# Side-chain chemistry at a minibinder interface with a YjcQ family protein

The site on this Bacillaceae YjcQ family protein poses a mixed chemical problem. A binder must cover tryptophan, leucine and isoleucine side chains on a largely helical surface while accommodating the charged residues beside them. All structures and effects described here are computed rather than measured, each effect reflecting how a predicted interface is rated.

Target sequence: MDRRKLIYSILKELDKGLEPMHTDYDVDLQFFGEVIEMINRKNLIENATVIRGGIGNPVKMTLLKHAKVTFDGMEYLENNSAWAKTYNTIKELRDWIK

Starting minibinder: SELVEKLLKIFEEMKKDDEELGEKLIDLLEKYENGEITFKEFKKSVGKELMKYLLEKANTPESIEKLYNYVKKVKPLIRKLRKEEEAKEKARNN

The binder's third and fourth helices meet target I90, L93, W96 and I97, with target K5, D26, K85 and E92 supplying charges. Each trial makes two binder mutations in the parent sequence, the best design so far.

## 1. Positions 44 and 46

The mutations are K to Y at position 44, which touches target I97, and V to T at position 46, which touches target W96. The pair is predicted to weaken binding and is dropped. Y44 still meets I97, but T46 only grazes W96, so a polar hydroxyl may be a poor substitute for a methyl beside this ring.

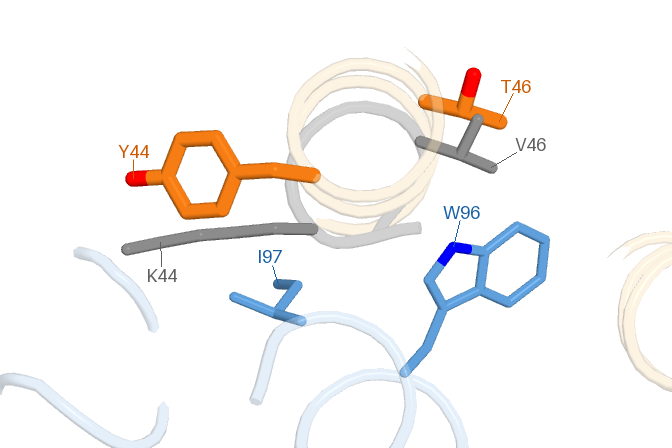
K to Y at position 44 and V to T at position 46 near target W96 and I97, with old side chains gray, new ones orange and target residues blue. These views use one predicted model apiece and draw its polar contacts as dashes; the text counts only contacts that most of the models share.

## 2. Positions 46 and 47

V to I at position 46, against target W96, accompanies G to K at position 47, which skims target L93, W96 and I97. A weaker binder is expected, and the parent sequence stands. I46 keeps its contact, while K47 meets all three residues and forms a salt bridge with target D26. Binder K43, K44 and K48 lose contacts, suggesting that the added bulk displaces neighbours.

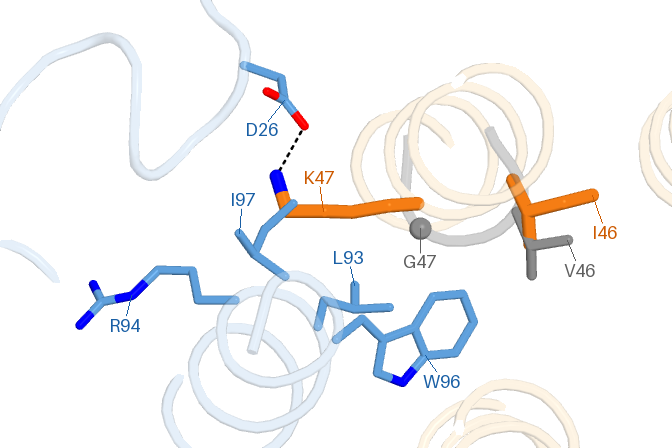
G to K at position 47 and V to I at position 46 near target D26, L93, W96 and I97.

## 3. Positions 54 and 74

This trial changes L to F at position 54, facing target T86, T89 and I90, and V to I at position 74, facing target W96. Binding is predicted to weaken, so neither is kept. F54 additionally lies against target K5 and L93, and I74 stays on W96, but binder E65 loses its salt bridge to target K85. Larger side chains may shift how the helices sit.

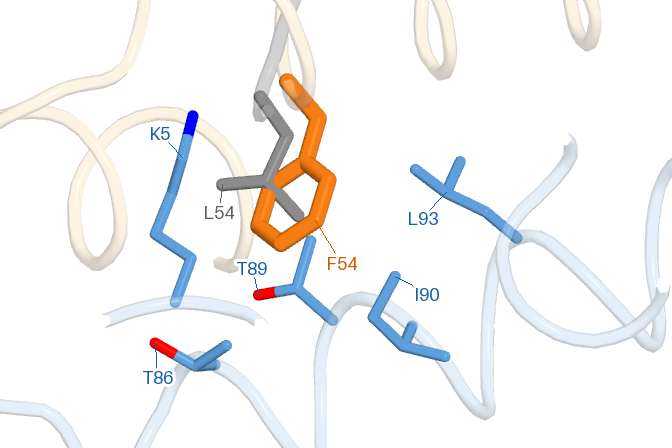
L to F at position 54 near target K5, T86, T89, I90 and L93.

## 4. Positions 43 and 71

K to M at position 43, on target W96, joins V to F at position 71, on target E92, L93 and W96. Predicted binding is about the same, and the parent sequence remains. Both retain their partners and F71 adds target T89, so these positions appear to tolerate other nonpolar shapes.

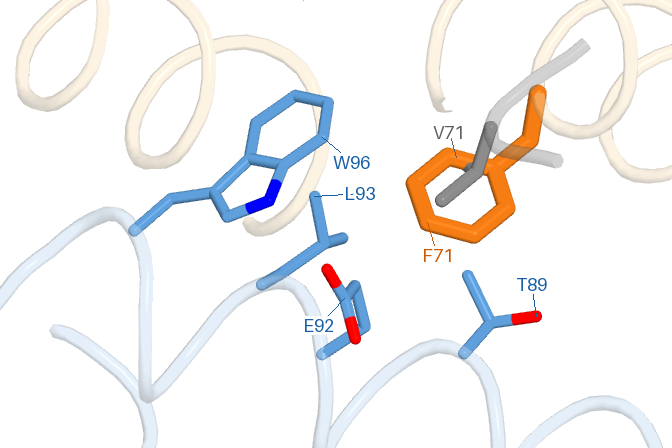
V to F at position 71 near target T89, E92, L93 and W96.

## 5. Positions 44 and 61

The mutations are K to R at position 44, against target I97, and P to Q at position 61, which has no persistent target contact. They are predicted to strengthen binding, and both enter the parent sequence. R44 adds a hydrogen bond to the I97 backbone, while Q61 only brushes target A82. Either that bond or replacing proline within a helix could be responsible.

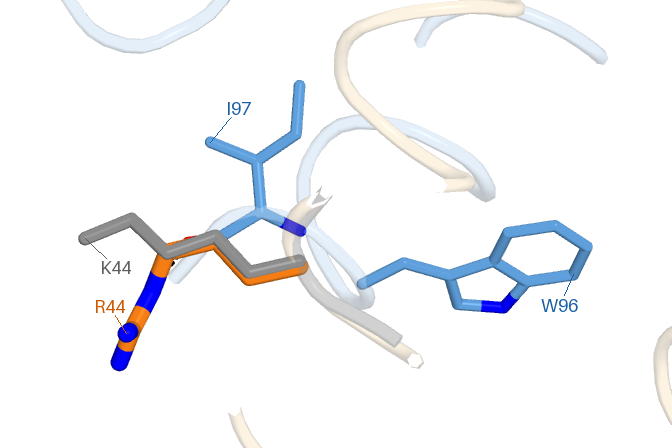
K to R at position 44 near target W96 and I97.

## 6. Positions 55 and 67

L to F at position 55, touching target L6, comes with L to S at position 67, touching target T89. A comparable binder is expected, and neither is retained. F55 spreads across target K5, L6, Y25 and I90, whereas S67 loses its contact. Gain and loss may cancel.

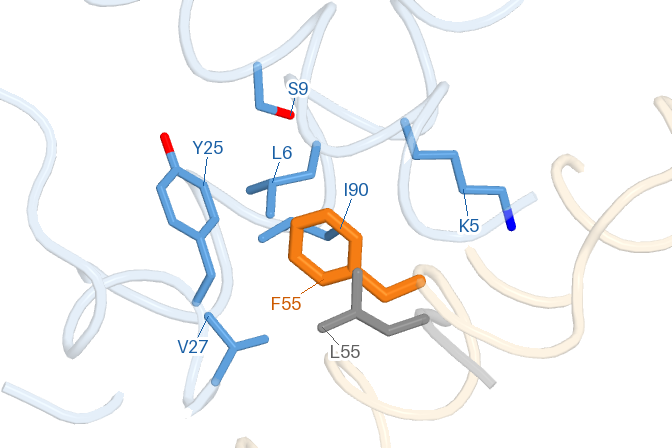
L to F at position 55 near target K5, L6, Y25 and I90.

## 7. Positions 48 and 51

This trial changes K to H at position 48, beside target D26 and I97, and M to R at position 51, against target Y25, I90, L93 and I97. The pair is predicted to weaken binding greatly and is discarded. H48 scarcely reaches D26. R51 forms a salt bridge with D26 and a hydrogen bond to the L93 backbone, but leaves Y25, I90 and I97. These polar bonds probably cannot repay the lost hydrophobic packing.

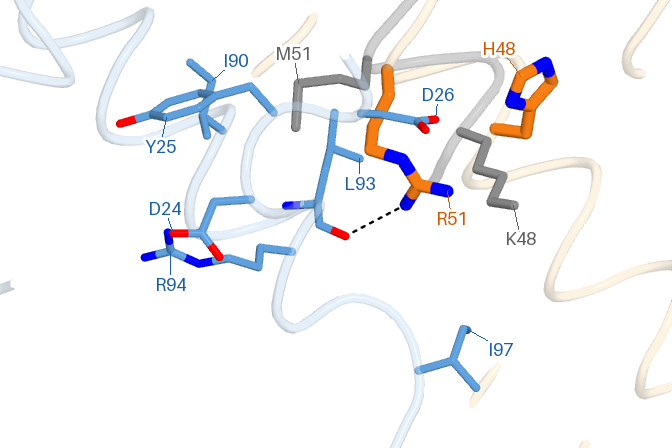
M to R at position 51 and K to H at position 48 near target Y25, D26, I90, L93 and I97.

## 8. Positions 44 and 54

R to L at position 44, hydrogen-bonded to target I97, accompanies L to Q at position 54, on target T86, T89 and I90. The variant is expected to be a weaker binder and is set aside. L44 touches I97 without the hydrogen bond, while Q54 keeps leucine's contacts. The cost may lie in that lost bond, a partly buried amide, or their combination.

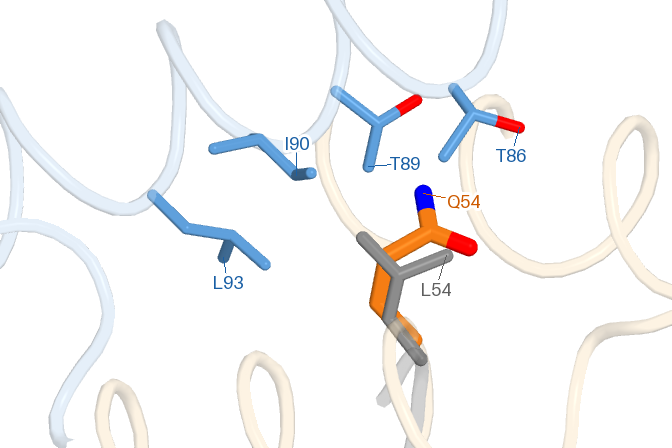
L to Q at position 54 near target T86, T89, I90 and L93.

## 9. Positions 51 and 75

M to F at position 51, amid target Y25, I90, L93 and I97, joins K to M at position 75, salt-bridged to target E92. A much weaker binder is expected, so the parent sequence stays. F51 keeps methionine's partners and adds target D26, while M75 touches E92 without pairing charges. A rigid ring may fit less well than flexible methionine, and the missing salt bridge may also matter.

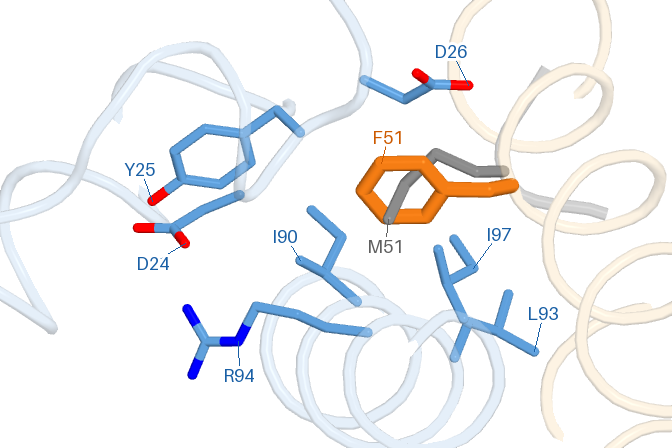
M to F at position 51 near target Y25, D26, I90, L93 and I97.

## 10. Positions 44 and 68

The mutations are R to E at position 44, bonded to the target I97 backbone, and Y to W at position 68, against target K85. Predicted binding hardly changes, and neither is kept. E44 touches I97 without the bond, and W68 moves to target N88 and T89. Unless tryptophan compensates, arginine's hydrogen bond seems dispensable.

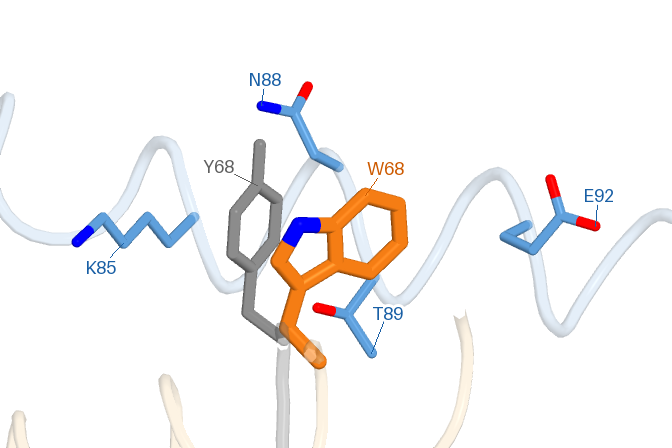
Y to W at position 68 near target K85, N88 and T89.

## 11. Positions 50 and 56

L to I at position 50, on target L93, comes with E to M at position 56, which grazes target M1 and K5. Binding is predicted to stay similar, leaving the parent sequence in place. I50 retains L93 and M56 settles against M1, a gain perhaps offset by contacts lost at binder L67 and V71.

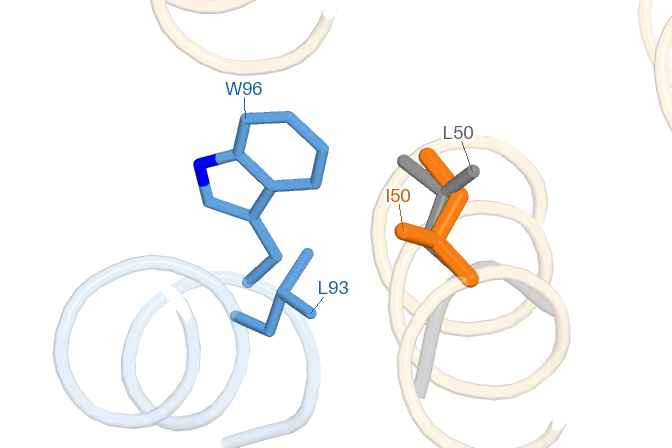
L to I at position 50 near target L93 and W96.

## 12. Positions 44 and 75

This trial changes R to K at position 44, hydrogen-bonded to target I97, and K to R at position 75, paired with target E92. No clear change in binding is predicted, and neither is adopted. K44 loses the hydrogen bond, while R75 preserves the salt bridge. Either positive residue seems to suit E92, and R44 alone may not explain the gain in trial 5.

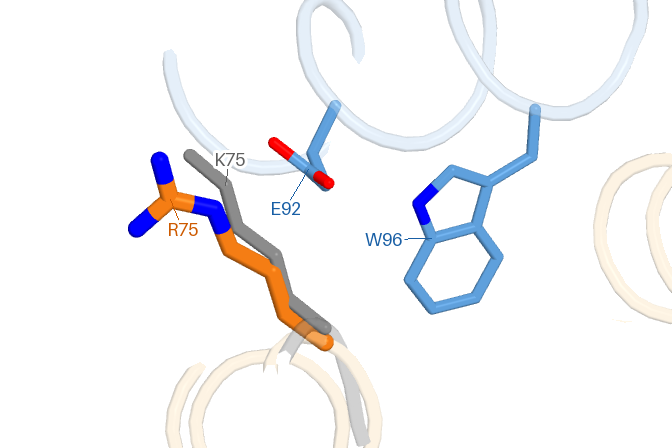
K to R at position 75 near target E92 and W96.

## 13. Positions 51 and 55

M to R at position 51, against target Y25, I90, L93 and I97, accompanies L to D at position 55, against target L6. The mutations are predicted to weaken binding sharply and are dropped. The complex cannot be modelled reliably, so the new contacts are unknown. Placing charges at two hydrophobic contacts plausibly disrupts the interface.

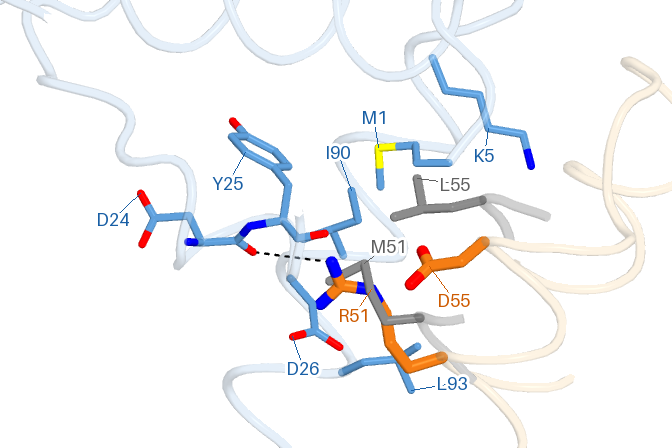
M to R at position 51 and L to D at position 55, with target M1, K5, Y25, D26, I90 and L93.

## 14. Positions 54 and 57

L to Q at position 54, on target T86, T89 and I90, joins K to A at position 57, which has no lasting target contact. An equivalent binder is expected, and the parent sequence holds. Q54 keeps the same partners and A57 gains none. Glutamine appears tolerable here, which points tentatively to L44 or the combination in trial 8.

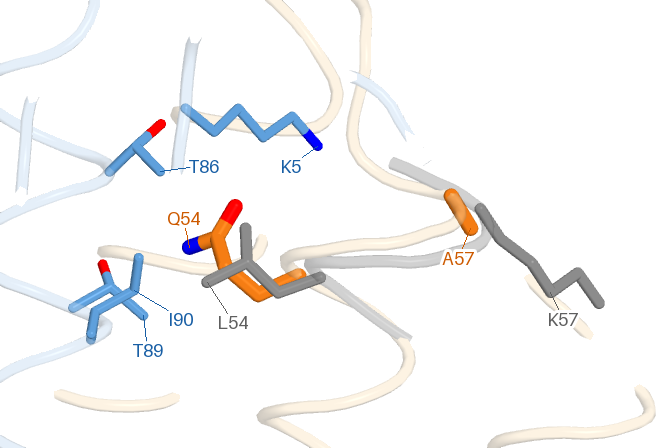
L to Q at position 54 and K to A at position 57, with target K5, T86, T89 and I90.

## 15. Positions 54 and 68

The mutations are L to A at position 54, facing target T86, T89 and I90, and Y to A at position 68, facing target K85. They are predicted to strengthen binding greatly, and both are carried forward. A54 gives up that packing but keeps its backbone hydrogen bond to target K5, and A68 still meets K85. Binder M51 gains target R94, and binder I64 gains K85. Smaller side chains may let the helices seat better, although the contacts hardly explain so large an effect and neither mutation is tested alone.

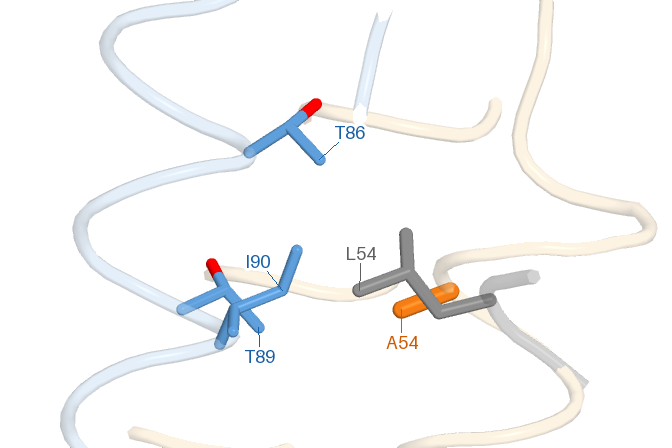
L to A at position 54 near target T86, T89 and I90.

## 16. Positions 50 and 64

L to Y at position 50, now on target L93 and W96, comes with I to W at position 64, on target W83 and K85. A far weaker binder is expected, and neither is kept. Y50 retains its partners, W64 exchanges K85 for target A82, and binder A68 also loses K85. One or both rings may crowd the interface.

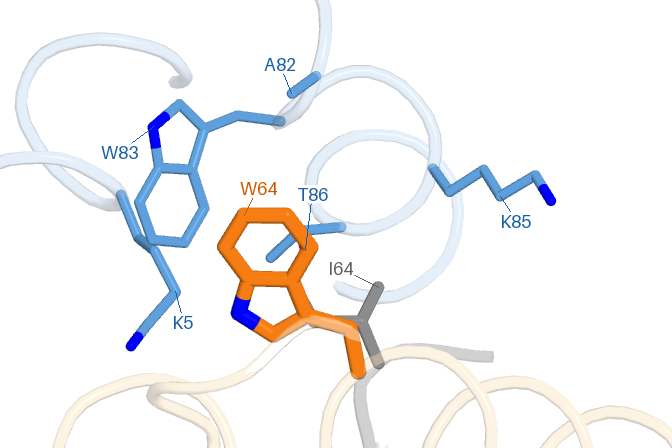
I to W at position 64 near target A82, W83 and K85.

## What the predictions favor

The best design comes from trial 15 and is expected to be a far stronger binder than the start. It carries K to R at position 44, L to A at position 54, P to Q at position 61 and Y to A at position 68.

Final sequence: SELVEKLLKIFEEMKKDDEELGEKLIDLLEKYENGEITFKEFKRSVGKELMKYALEKANTQESIEKLANYVKKVKPLIRKLRKEEEAKEKARNN

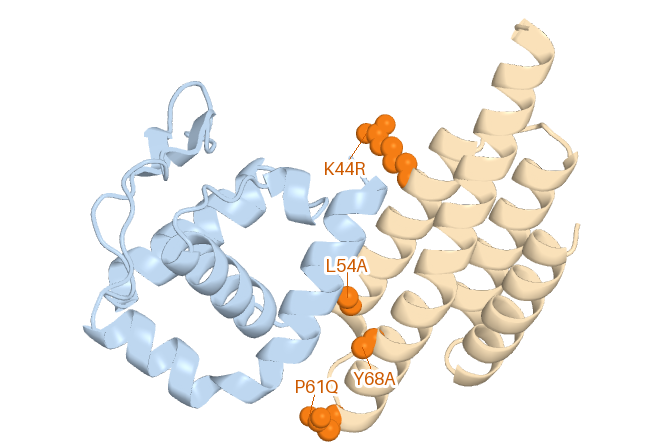
The final complex, with the target pale blue, the binder pale orange and side chains that differ from the start as orange spheres.

The predictions favor a flexible hydrophobic centre, with binder M51 against target Y25, I90, L93, R94 and I97. Aliphatic binder residues V46, L50, V71 and V74 surround target W96, while binder L55 meets target M1 and binder I64 meets target W83 and K85. Small side chains are favored at positions 54 and 68, at least together.

Around this centre, the favored design pairs a positive residue at position 75 with target E92 and hydrogen-bonds to target K5 through binder N59 and the nearby backbone. Binder R44 bonds to target I97, though lysine and glutamate appear tolerated there.

Because every mutation has a partner, the cautions are inferences: avoid charge or a rigid ring at position 51, charge at position 55, polarity at position 46, and extra bulk at positions 47, 50, 54 and 64. On this surface, additional contacts alone do not bring stronger predicted binding.